# Side-chain changes in an antibody Fv designed against a molybdopterin-guanine dinucleotide biosynthesis protein

Target, molybdopterin-guanine dinucleotide biosynthesis protein from Propionibacteriaceae (possibly a single domain; residues unprefixed): MPHEDSPEKLARMHTWLDLVATEAGVEPEALAANQDALLDLISTVAHGPSRPGAPLTAFLVGVAVGRGADAADLIGRVDRLAAQTPS

Starting Fv (heavy chain H: and light chain L:, each numbered sequentially): VH: EVQLLESGGGLVQPGGSLRLSCAASGFTFSVSRMSWVRQAPGKGLEWVSTISYDGITTYDAESVKGRFTISRDNSKNTLYLQMNSLRAEDTAVYYCAKGPNYIDDFDYDNYFDPWGQGTLVTVSS VL: QSALTQPRSVSGSPGQSVTISCTGTRSDVGNLHNVSWYQQHPGKAPKVIIYDVSKRPSGVPDRFSGSKSGNTASLTISGLQAEDEADYYCSAKVLGQYLFGGGTKVTVL

A model of the two together, with the target as the first chain:
Amino acid sequence: MPHEDSPEKLARMHTWLDLVATEAGVEPEALAANQDALLDLISTVAHGPSRPGAPLTAFLVGVAVGRGADAADLIGRVDRLAAQTPS
Amino acid sequence: EVQLLESGGGLVQPGGSLRLSCAASGFTFSVSRMSWVRQAPGKGLEWVSTISYDGITTYDAESVKGRFTISRDNSKNTLYLQMNSLRAEDTAVYYCAKGPNYIDDFDYDNYFDPWGQGTLVTVSS
Amino acid sequence: QSALTQPRSVSGSPGQSVTISCTGTRSDVGNLHNVSWYQQHPGKAPKVIIYDVSKRPSGVPDRFSGSKSGNTASLTISGLQAEDEADYYCSAKVLGQYLFGGGTKVTVL
Repeated sequence: MPHEDSPEKLARMHTWLDLVATEAGVEPEALAANQDALLDLISTVAHGPSRPGAPLTAFLVGVAVGRGADAADLIGRVDRLAAQTPS
Repeated sequence: EVQLLESGGGLVQPGGSLRLSCAASGFTFSVSRMSWVRQAPGKGLEWVSTISYDGITTYDAESVKGRFTISRDNSKNTLYLQMNSLRAEDTAVYYCAKGPNYIDDFDYDNYFDPWGQGTLVTVSS
Repeated sequence: QSALTQPRSVSGSPGQSVTISCTGTRSDVGNLHNVSWYQQHPGKAPKVIIYDVSKRPSGVPDRFSGSKSGNTASLTISGLQAEDEADYYCSAKVLGQYLFGGGTKVTVL
């Protein structure tokens, strides 16, 4: 395990995301409720179908959720798609 | 040195309850994803439950969903497993396990290191 | 029946190589994009020896190596030593959930 996350990295991430949420007018509950599942999905995509596609996958999920898709359901469907797609 | 120390195991009757604890030290507990993994005597490893670093998101194996509840108290560096409606097939050594939280290139926890020594739960009349 | 299938046992003589397979038996386990391997000696807790298919944690000897092709991951132990006699488990993640293979006992002859 060449890298261990530090409390400082996590704190910087939260500080940055708070700024982004404020700028975008996003409710804090939306981020908190989906953060773990999205990080998990992005890891699956990056280690499988496409490392550079991983952050863009999160954007597509966000667009669809903003248009009314259920986040947990969509994240699960995209995760299964990633698992079924060869790297 | 990273340490995980499970406690709370014991003998319980079917239908009973137990609460397991895992005391963590040697790392920043509040930034780590944590899991329970069990092993029935003479059998293989079976994942039980996982909780995100902030406690907001939990995942349970189908075999324990609705009966077991994982939780954490980051102020006490402690992971818990509340086990209700226990069955004979829940008899196992229960391990506390730490996942890596975050590393480079969008990596997010997919393995367990370290593991505690385990605590034995026996469900028997 | 586990969704990850491993042979029950493999054996080899000191200095030889052994390979343990881990095969996803259904499409929803996918192509095993992120597999880890654990070694467990009798009476001890498991210890990770391979993560992310092929990466070794610090302190794990380089005679342990991992790979995958399609829906099968492999752990190879080269230069087999008596201390490698243990049970070995593969594991894969499926969105927040984890699967373990049934385990493989490695015997050093």

All structures and outcomes were predicted by computation, and none was measured experimentally.

1. The first mutant combined H:Y59L in CDR-H2 with H:F106M in CDR-H3. H:Tyr59 had hydrogen-bonded to Asp36, and H:Phe106 had rested against Ile42, Ala46 and Pro55. The calculation strongly disfavored the pair, and the starting design remained the reference. No reliable binding geometry emerged. Losing the hydroxyl or trading a rigid ring for a flexible chain may have been responsible.

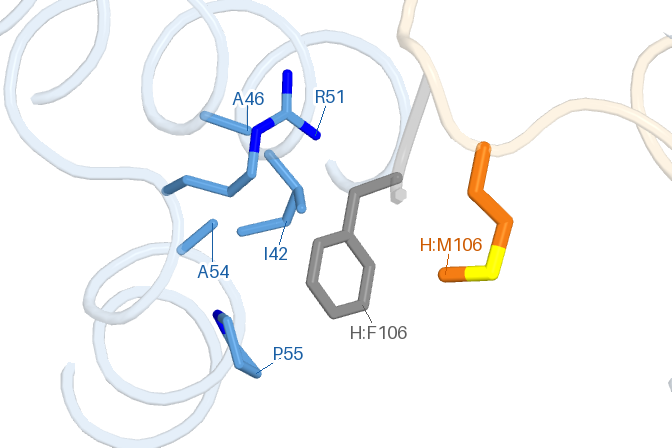
H:F106M overlaid on the earlier design's pose near Ile42, Ala46 and Pro55, with the old side chain gray, the new one orange and target residues blue. These views use one predicted model apiece and draw its polar contacts as dashes; the discussion ignores those that don't recur across predictions.

2. H:I56T altered a CDR-H2 residue touching Ala32, while L:P57A altered a CDR-L2 residue touching Met1. This mutant came out far behind in the prediction. It could not be placed on the target with confidence. Each change removed nonpolar surface, but such modest contacts did not readily explain so large an effect.

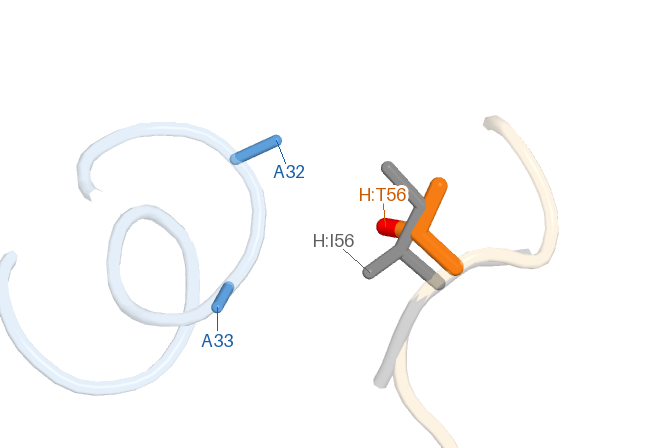
H:I56T beside Ala32 and Ala33.

3. H:N101S shortened a CDR-H3 residue lying against Asp5. It accompanied L:H33Y in CDR-L1, where histidine had touched Gly48, Ala83 and Pro86 and hydrogen-bonded to the Ala82 and Thr85 backbone. Favored by the calculation, this mutant became the reference. H:Ser101 stayed against Asp5, while L:Tyr33 reached His47, Gly48, Pro49 and Ser87 and bonded to the Thr85 and Ser87 backbone. The longer aromatic residue plausibly bridged the target's loop and C-terminal tail better, although its contribution was not isolated.

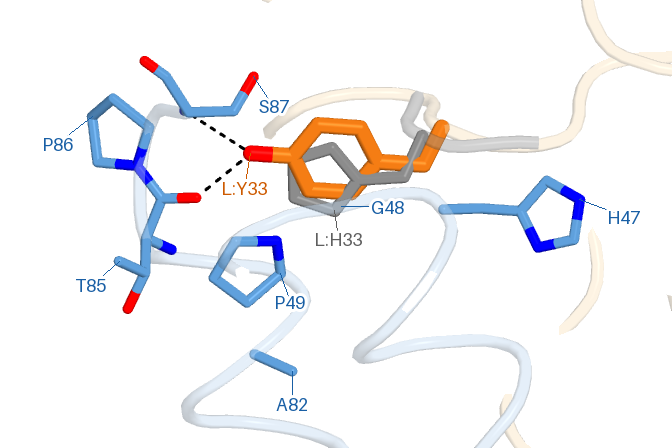
L:H33Y among His47, Gly48, Pro49, Thr85 and Ser87.

4. H:G99I and H:Y102N both lay in CDR-H3. H:Gly99 had made no lasting target contact, whereas H:Tyr102 had leaned on Met13 and Leu39 and bonded through its backbone to Asp5. The mutant came out ahead in the prediction, and both changes were carried forward. H:Ile99 remained off the target, but H:Asn102 hydrogen-bonded to Lys9 and the His3 backbone, and H:Ser101 gained a backbone-to-backbone bond with Asp5. The loop may have settled into a better fit with the polar N-terminal segment.

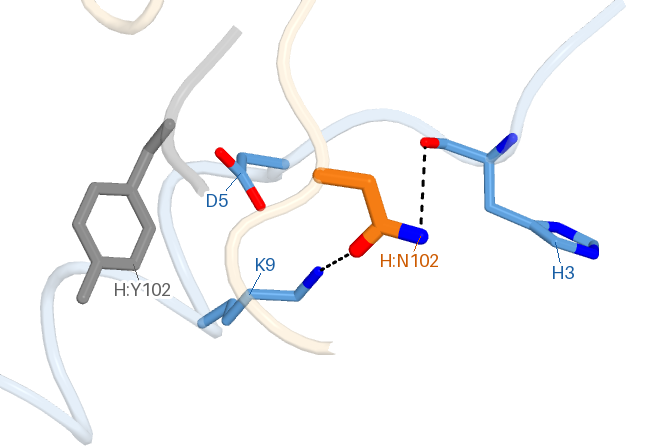
H:Y102N near His3, Asp5 and Lys9, with the old binder overlaid on the new pose.

5. H:V31S replaced a CDR-H1 valine nestled against Pro7 and Leu10, and H:D109F replaced a CDR-H3 aspartate without a persistent target partner. The prediction put this mutant behind the reference. H:Ser31 shifted to Asp5 and Ser6, H:Phe109 met Pro2, and H:Arg33 lost its salt bridges to Asp36 and Asp40. The new nonpolar contact apparently did not compensate for the losses.

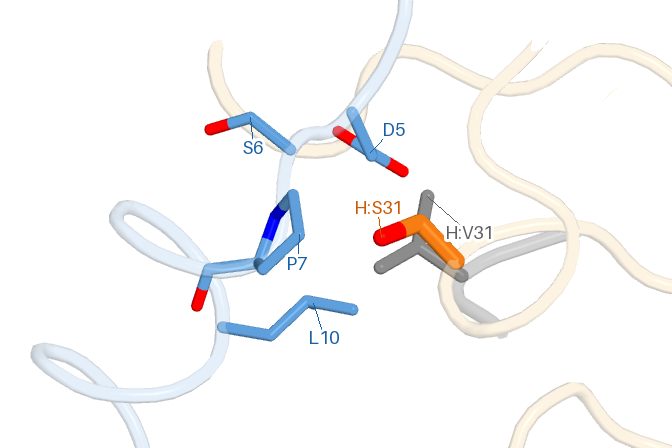
H:V31S beside Asp5, Ser6, Pro7 and Leu10.

6. In CDR-L3, L:K93R changed a lysine salt-bridged to Asp40, and L:Y98F changed a tyrosine with no steady hold on the target. The combination was disfavored by the calculation. L:Arg93 paired with Asp36 and Asp40, but H:Arg33 lost those same partners, and L:Phe98 formed no lasting contact. The arginines may have competed for one acidic patch, so that new salt bridges merely displaced old ones.

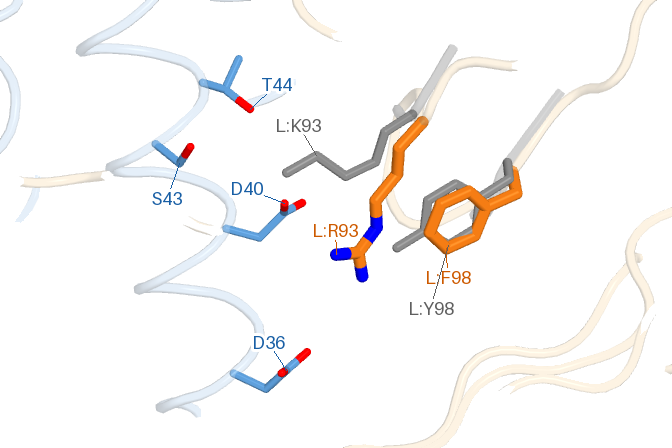
L:K93R and L:Y98F with Asp36, Asp40, Ser43 and Thr44.

7. H:V31S, again removing the valine beside Pro7 and Leu10, was paired with H:N110Q at a CDR-H3 position that had only grazed Ser43. This mutant fell far behind in the prediction. H:Ser31 retained only Pro7, and H:Gln110 hydrogen-bonded to Asp40, while H:Arg33 lost Asp36 and H:Ser101 lost its backbone-to-backbone bond with Asp5. The longer amide may have disturbed the network around the aspartates, though the changes could not be judged separately.

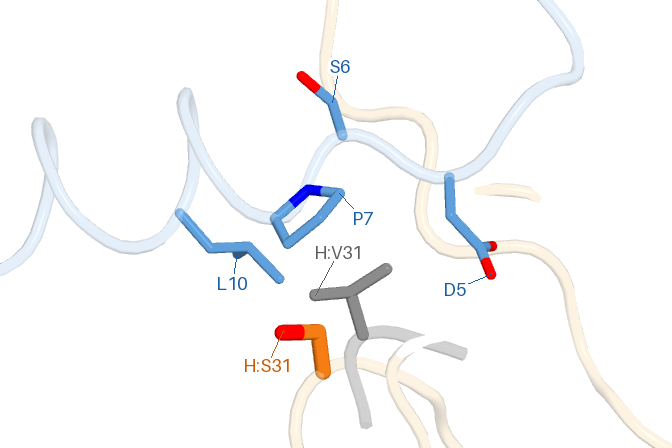
H:V31S with Asp5, Ser6, Pro7 and Leu10.

8. L:D52E lengthened a CDR-L2 residue at the fringe of His47. L:G96Q added a side chain to a CDR-L3 glycine whose backbone had bonded to Asp40. The calculation disfavored the mutant. L:Glu52 lay against His47 and L:Gln96 hydrogen-bonded to Asp40, but L:Leu95 lost Asp40 and L:Ser27 lost Gln84. Glycine may have allowed a closer approach to the helix.

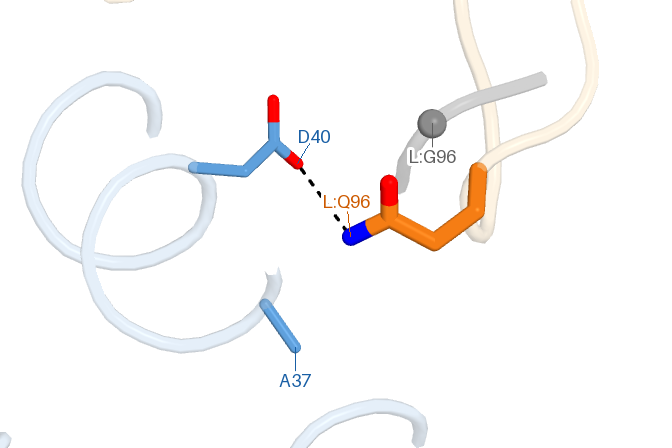
L:G96Q beside Ala37 and Asp40.

9. H:V31S, at the Pro7 and Leu10 contact, was next combined with H:R33K, also in CDR-H1, where arginine had bridged Asp36 and Asp40. The mutant came out about level in the prediction, and the reference stood. H:Ser31 touched Ser6 and Pro7 and bonded to the Asp5 backbone, while H:Lys33 paired with Asp36 alone. The new hydrogen bond may have offset the losses. Serine at this position was evidently tolerable in some settings.

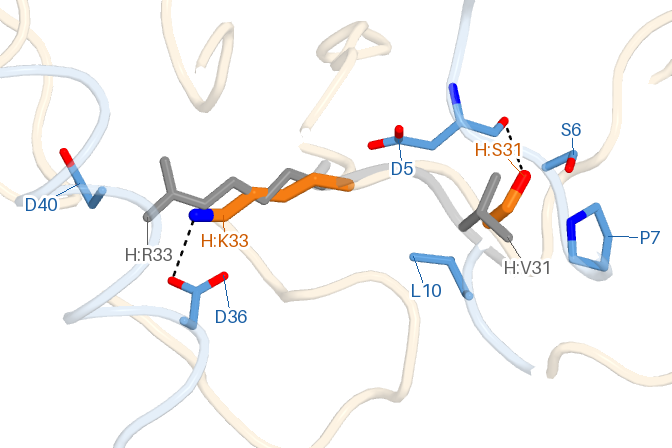
H:V31S and H:R33K near Asp5, Pro7, Leu10, Asp36 and Asp40.

10. H:T28W enlarged a CDR-H1 residue that had touched Pro7, and H:R33K again replaced the arginine spanning Asp36 and Asp40. The calculation favored this mutant, making it the new reference. H:Trp28 spread across Asp5, Ser6 and Pro7, H:Lys33 held Asp36, and H:Val2 gained contact with Met1. Since mutant 9 shared the lysine, the broad indole ring was a likely source of the advantage, although retaining H:Val31 could also have mattered.

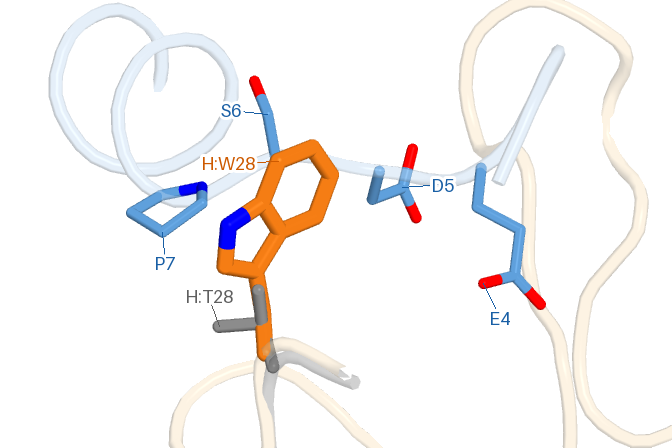
H:T28W alongside Glu4, Asp5, Ser6 and Pro7.

11. H:Y108A truncated a CDR-H3 tyrosine that had lain across Asp36, Leu39 and Asp40, hydrogen-bonding to Asp36 and, through its backbone, to Ser43. L:G96S replaced the glycine bonded to Asp40. The pair was heavily disfavored by the calculation. L:Ser96 still bonded to Asp40, but H:Ala108 kept no stable contact, and H:Ile103 lost Leu39. Removing a ring that supplied both packing and polar bonding was the likelier cause.

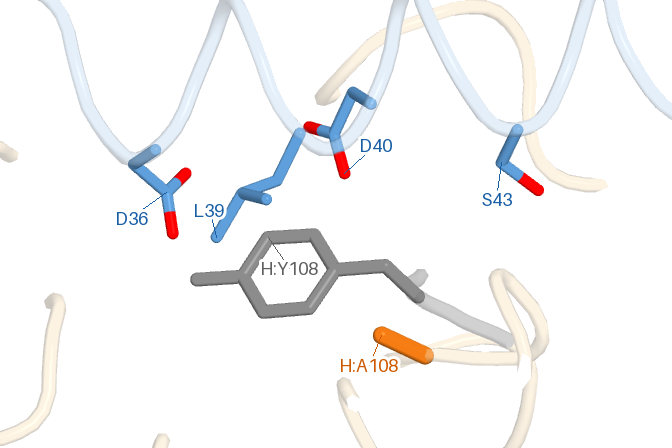
H:Y108A opposite Asp36, Leu39, Asp40 and Ser43.

12. Within CDR-H3, H:N102E replaced the asparagine bonded to Lys9 and the His3 backbone, and H:D107G removed a side chain bonded to His47. The mutant came out behind in the prediction. H:Glu102 touched His3 without those hydrogen bonds, and H:Gly107 only brushed Ser43 and His47. Glutamate lacks the amide donor needed to bond with a backbone carbonyl, and its charge may have suited the acidic N-terminal segment poorly.

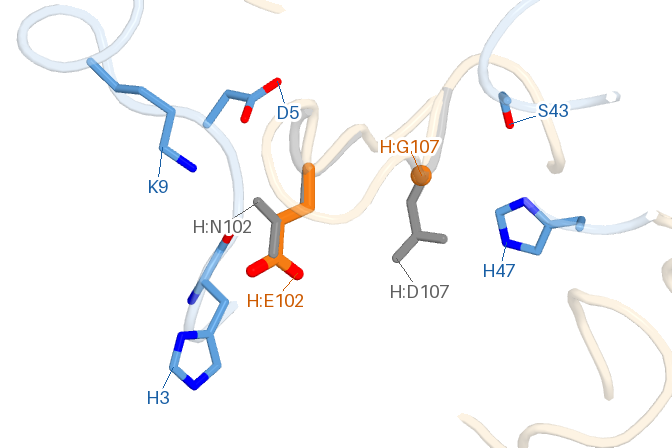
H:N102E and H:D107G with His3, Asp5, Lys9, Ser43 and His47.

13. H:Y53F removed the hydroxyl from a CDR-H2 tyrosine that had touched Leu10 and hydrogen-bonded to His14 and Gln35. H:P100T changed a CDR-H3 proline in marginal contact with Glu4. The prediction placed the mutant far behind. H:Phe53 rested on Leu10 and His14 without the hydrogen bonds, and H:Thr100 scarcely reached His3. Both the missing hydroxyl and a loop loosened by the loss of proline could have contributed.

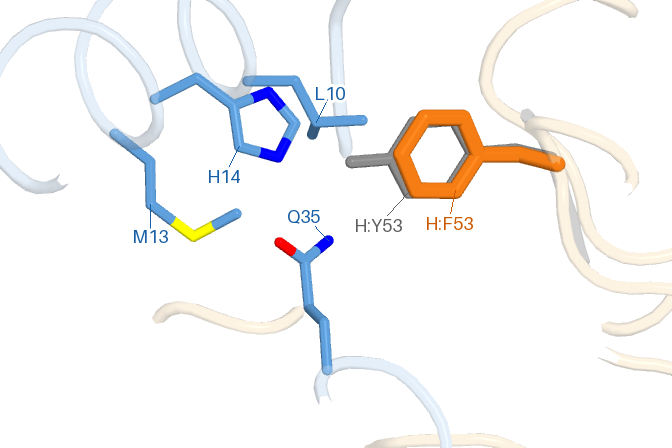
H:Y53F among Leu10, Met13, His14 and Gln35.

14. H:I103N made a CDR-H3 residue polar where it had contacted Asp5 and Leu39, and L:K93F removed the charge paired with Asp40. This combination was strongly disfavored by the calculation. H:Asn103 added a hydrogen bond to Asp5 but left Leu39, while L:Phe93 touched Asp40 without a salt bridge. H:Lys33 picked up Asp40, apparently too little to make up for the lost hydrophobic contact and the ring placed against a carboxylate.

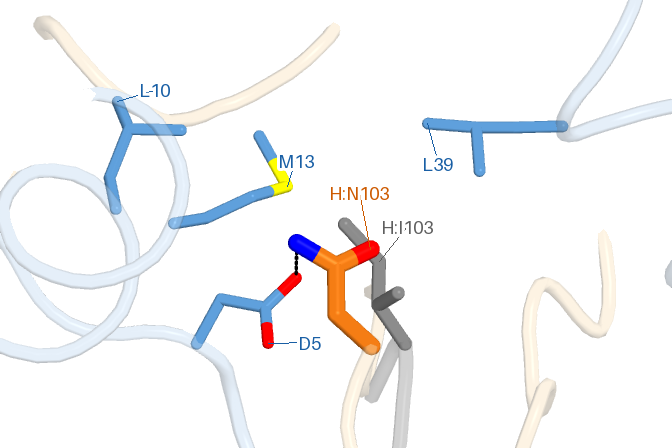
H:I103N near Asp5, Leu10, Met13 and Leu39.

15. H:S101G removed a serine that had bonded to Asp5 through both backbone and side chain, and L:D52Y enlarged the residue bordering His47. The calculation left this mutant roughly even with the reference, which was retained. H:Gly101 preserved the backbone bond. L:Tyr52 lay against His47 and bonded to Ser43, while H:Asn110 lost its own bond to Ser43. Gains and losses probably cancelled.

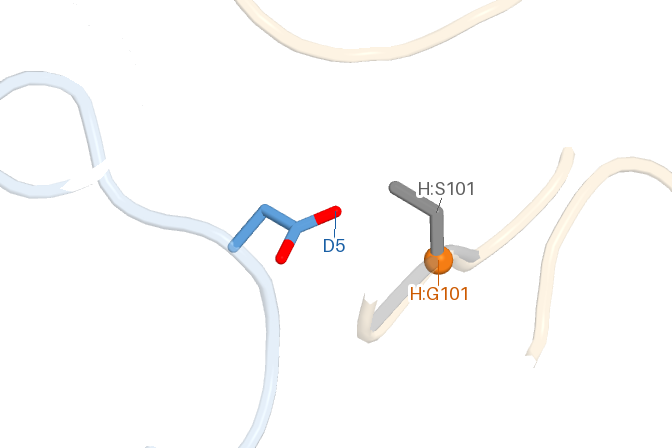
H:S101G beside Asp5.

The best design was mutant 10, which carried H:T28W, H:R33K, H:G99I, H:N101S, H:Y102N and L:H33Y. It came out far ahead of the starting Fv in the prediction, and its interface was modelled with confidence.

Final Fv: VH: EVQLLESGGGLVQPGGSLRLSCAASGFWFSVSKMSWVRQAPGKGLEWVSTISYDGITTYDAESVKGRFTISRDNSKNTLYLQMNSLRAEDTAVYYCAKIPSNIDDFDYDNYFDPWGQGTLVTVSS VL: QSALTQPRSVSGSPGQSVTISCTGTRSDVGNLYNVSWYQQHPGKAPKVIIYDVSKRPSGVPDRFSGSKSGNTASLTISGLQAEDEADYYCSAKVLGQYLFGGGTKVTVL

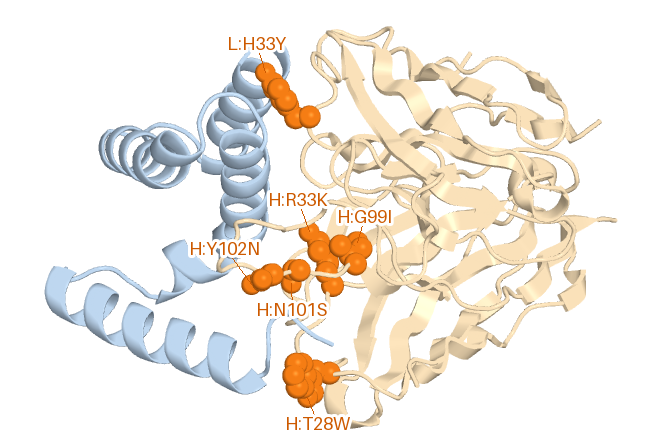
The final complex, with the target pale blue, the binder pale orange and side chains differing from the start shown as orange spheres.

Because every mutant carried a pair of changes, preferences at single positions remained inferences. Along the helix bearing Asp36, Leu39 and Asp40, the predictions favored tyrosines at H:59 and H:108 for hydrogen bonding and packing, lysines at H:33 and L:93 opposite the aspartates, glycine at L:96, and hydrophobic H:Ile103 against Leu39. Farther along, the favored designs kept H:Phe106 against Ile42 and Ala46, and H:Asp107 bonded to His47.

Near the target's N-terminus, the predictions favored a broad ring at H:28, a small residue at H:101 with its backbone bonded to Asp5, a neutral amide at H:102, and H:Tyr53 bridging His14 and Gln35. Serine offered no evident advantage over H:Val31. At the C-terminal tail, they favored tyrosine at L:33. The changes to avoid, by these calculations, were those that stripped contacting rings or hydroxyls from the central tyrosines, gave up the Leu39 contact, or crowded Asp36 and Asp40 with longer side chains at the expense of existing partners.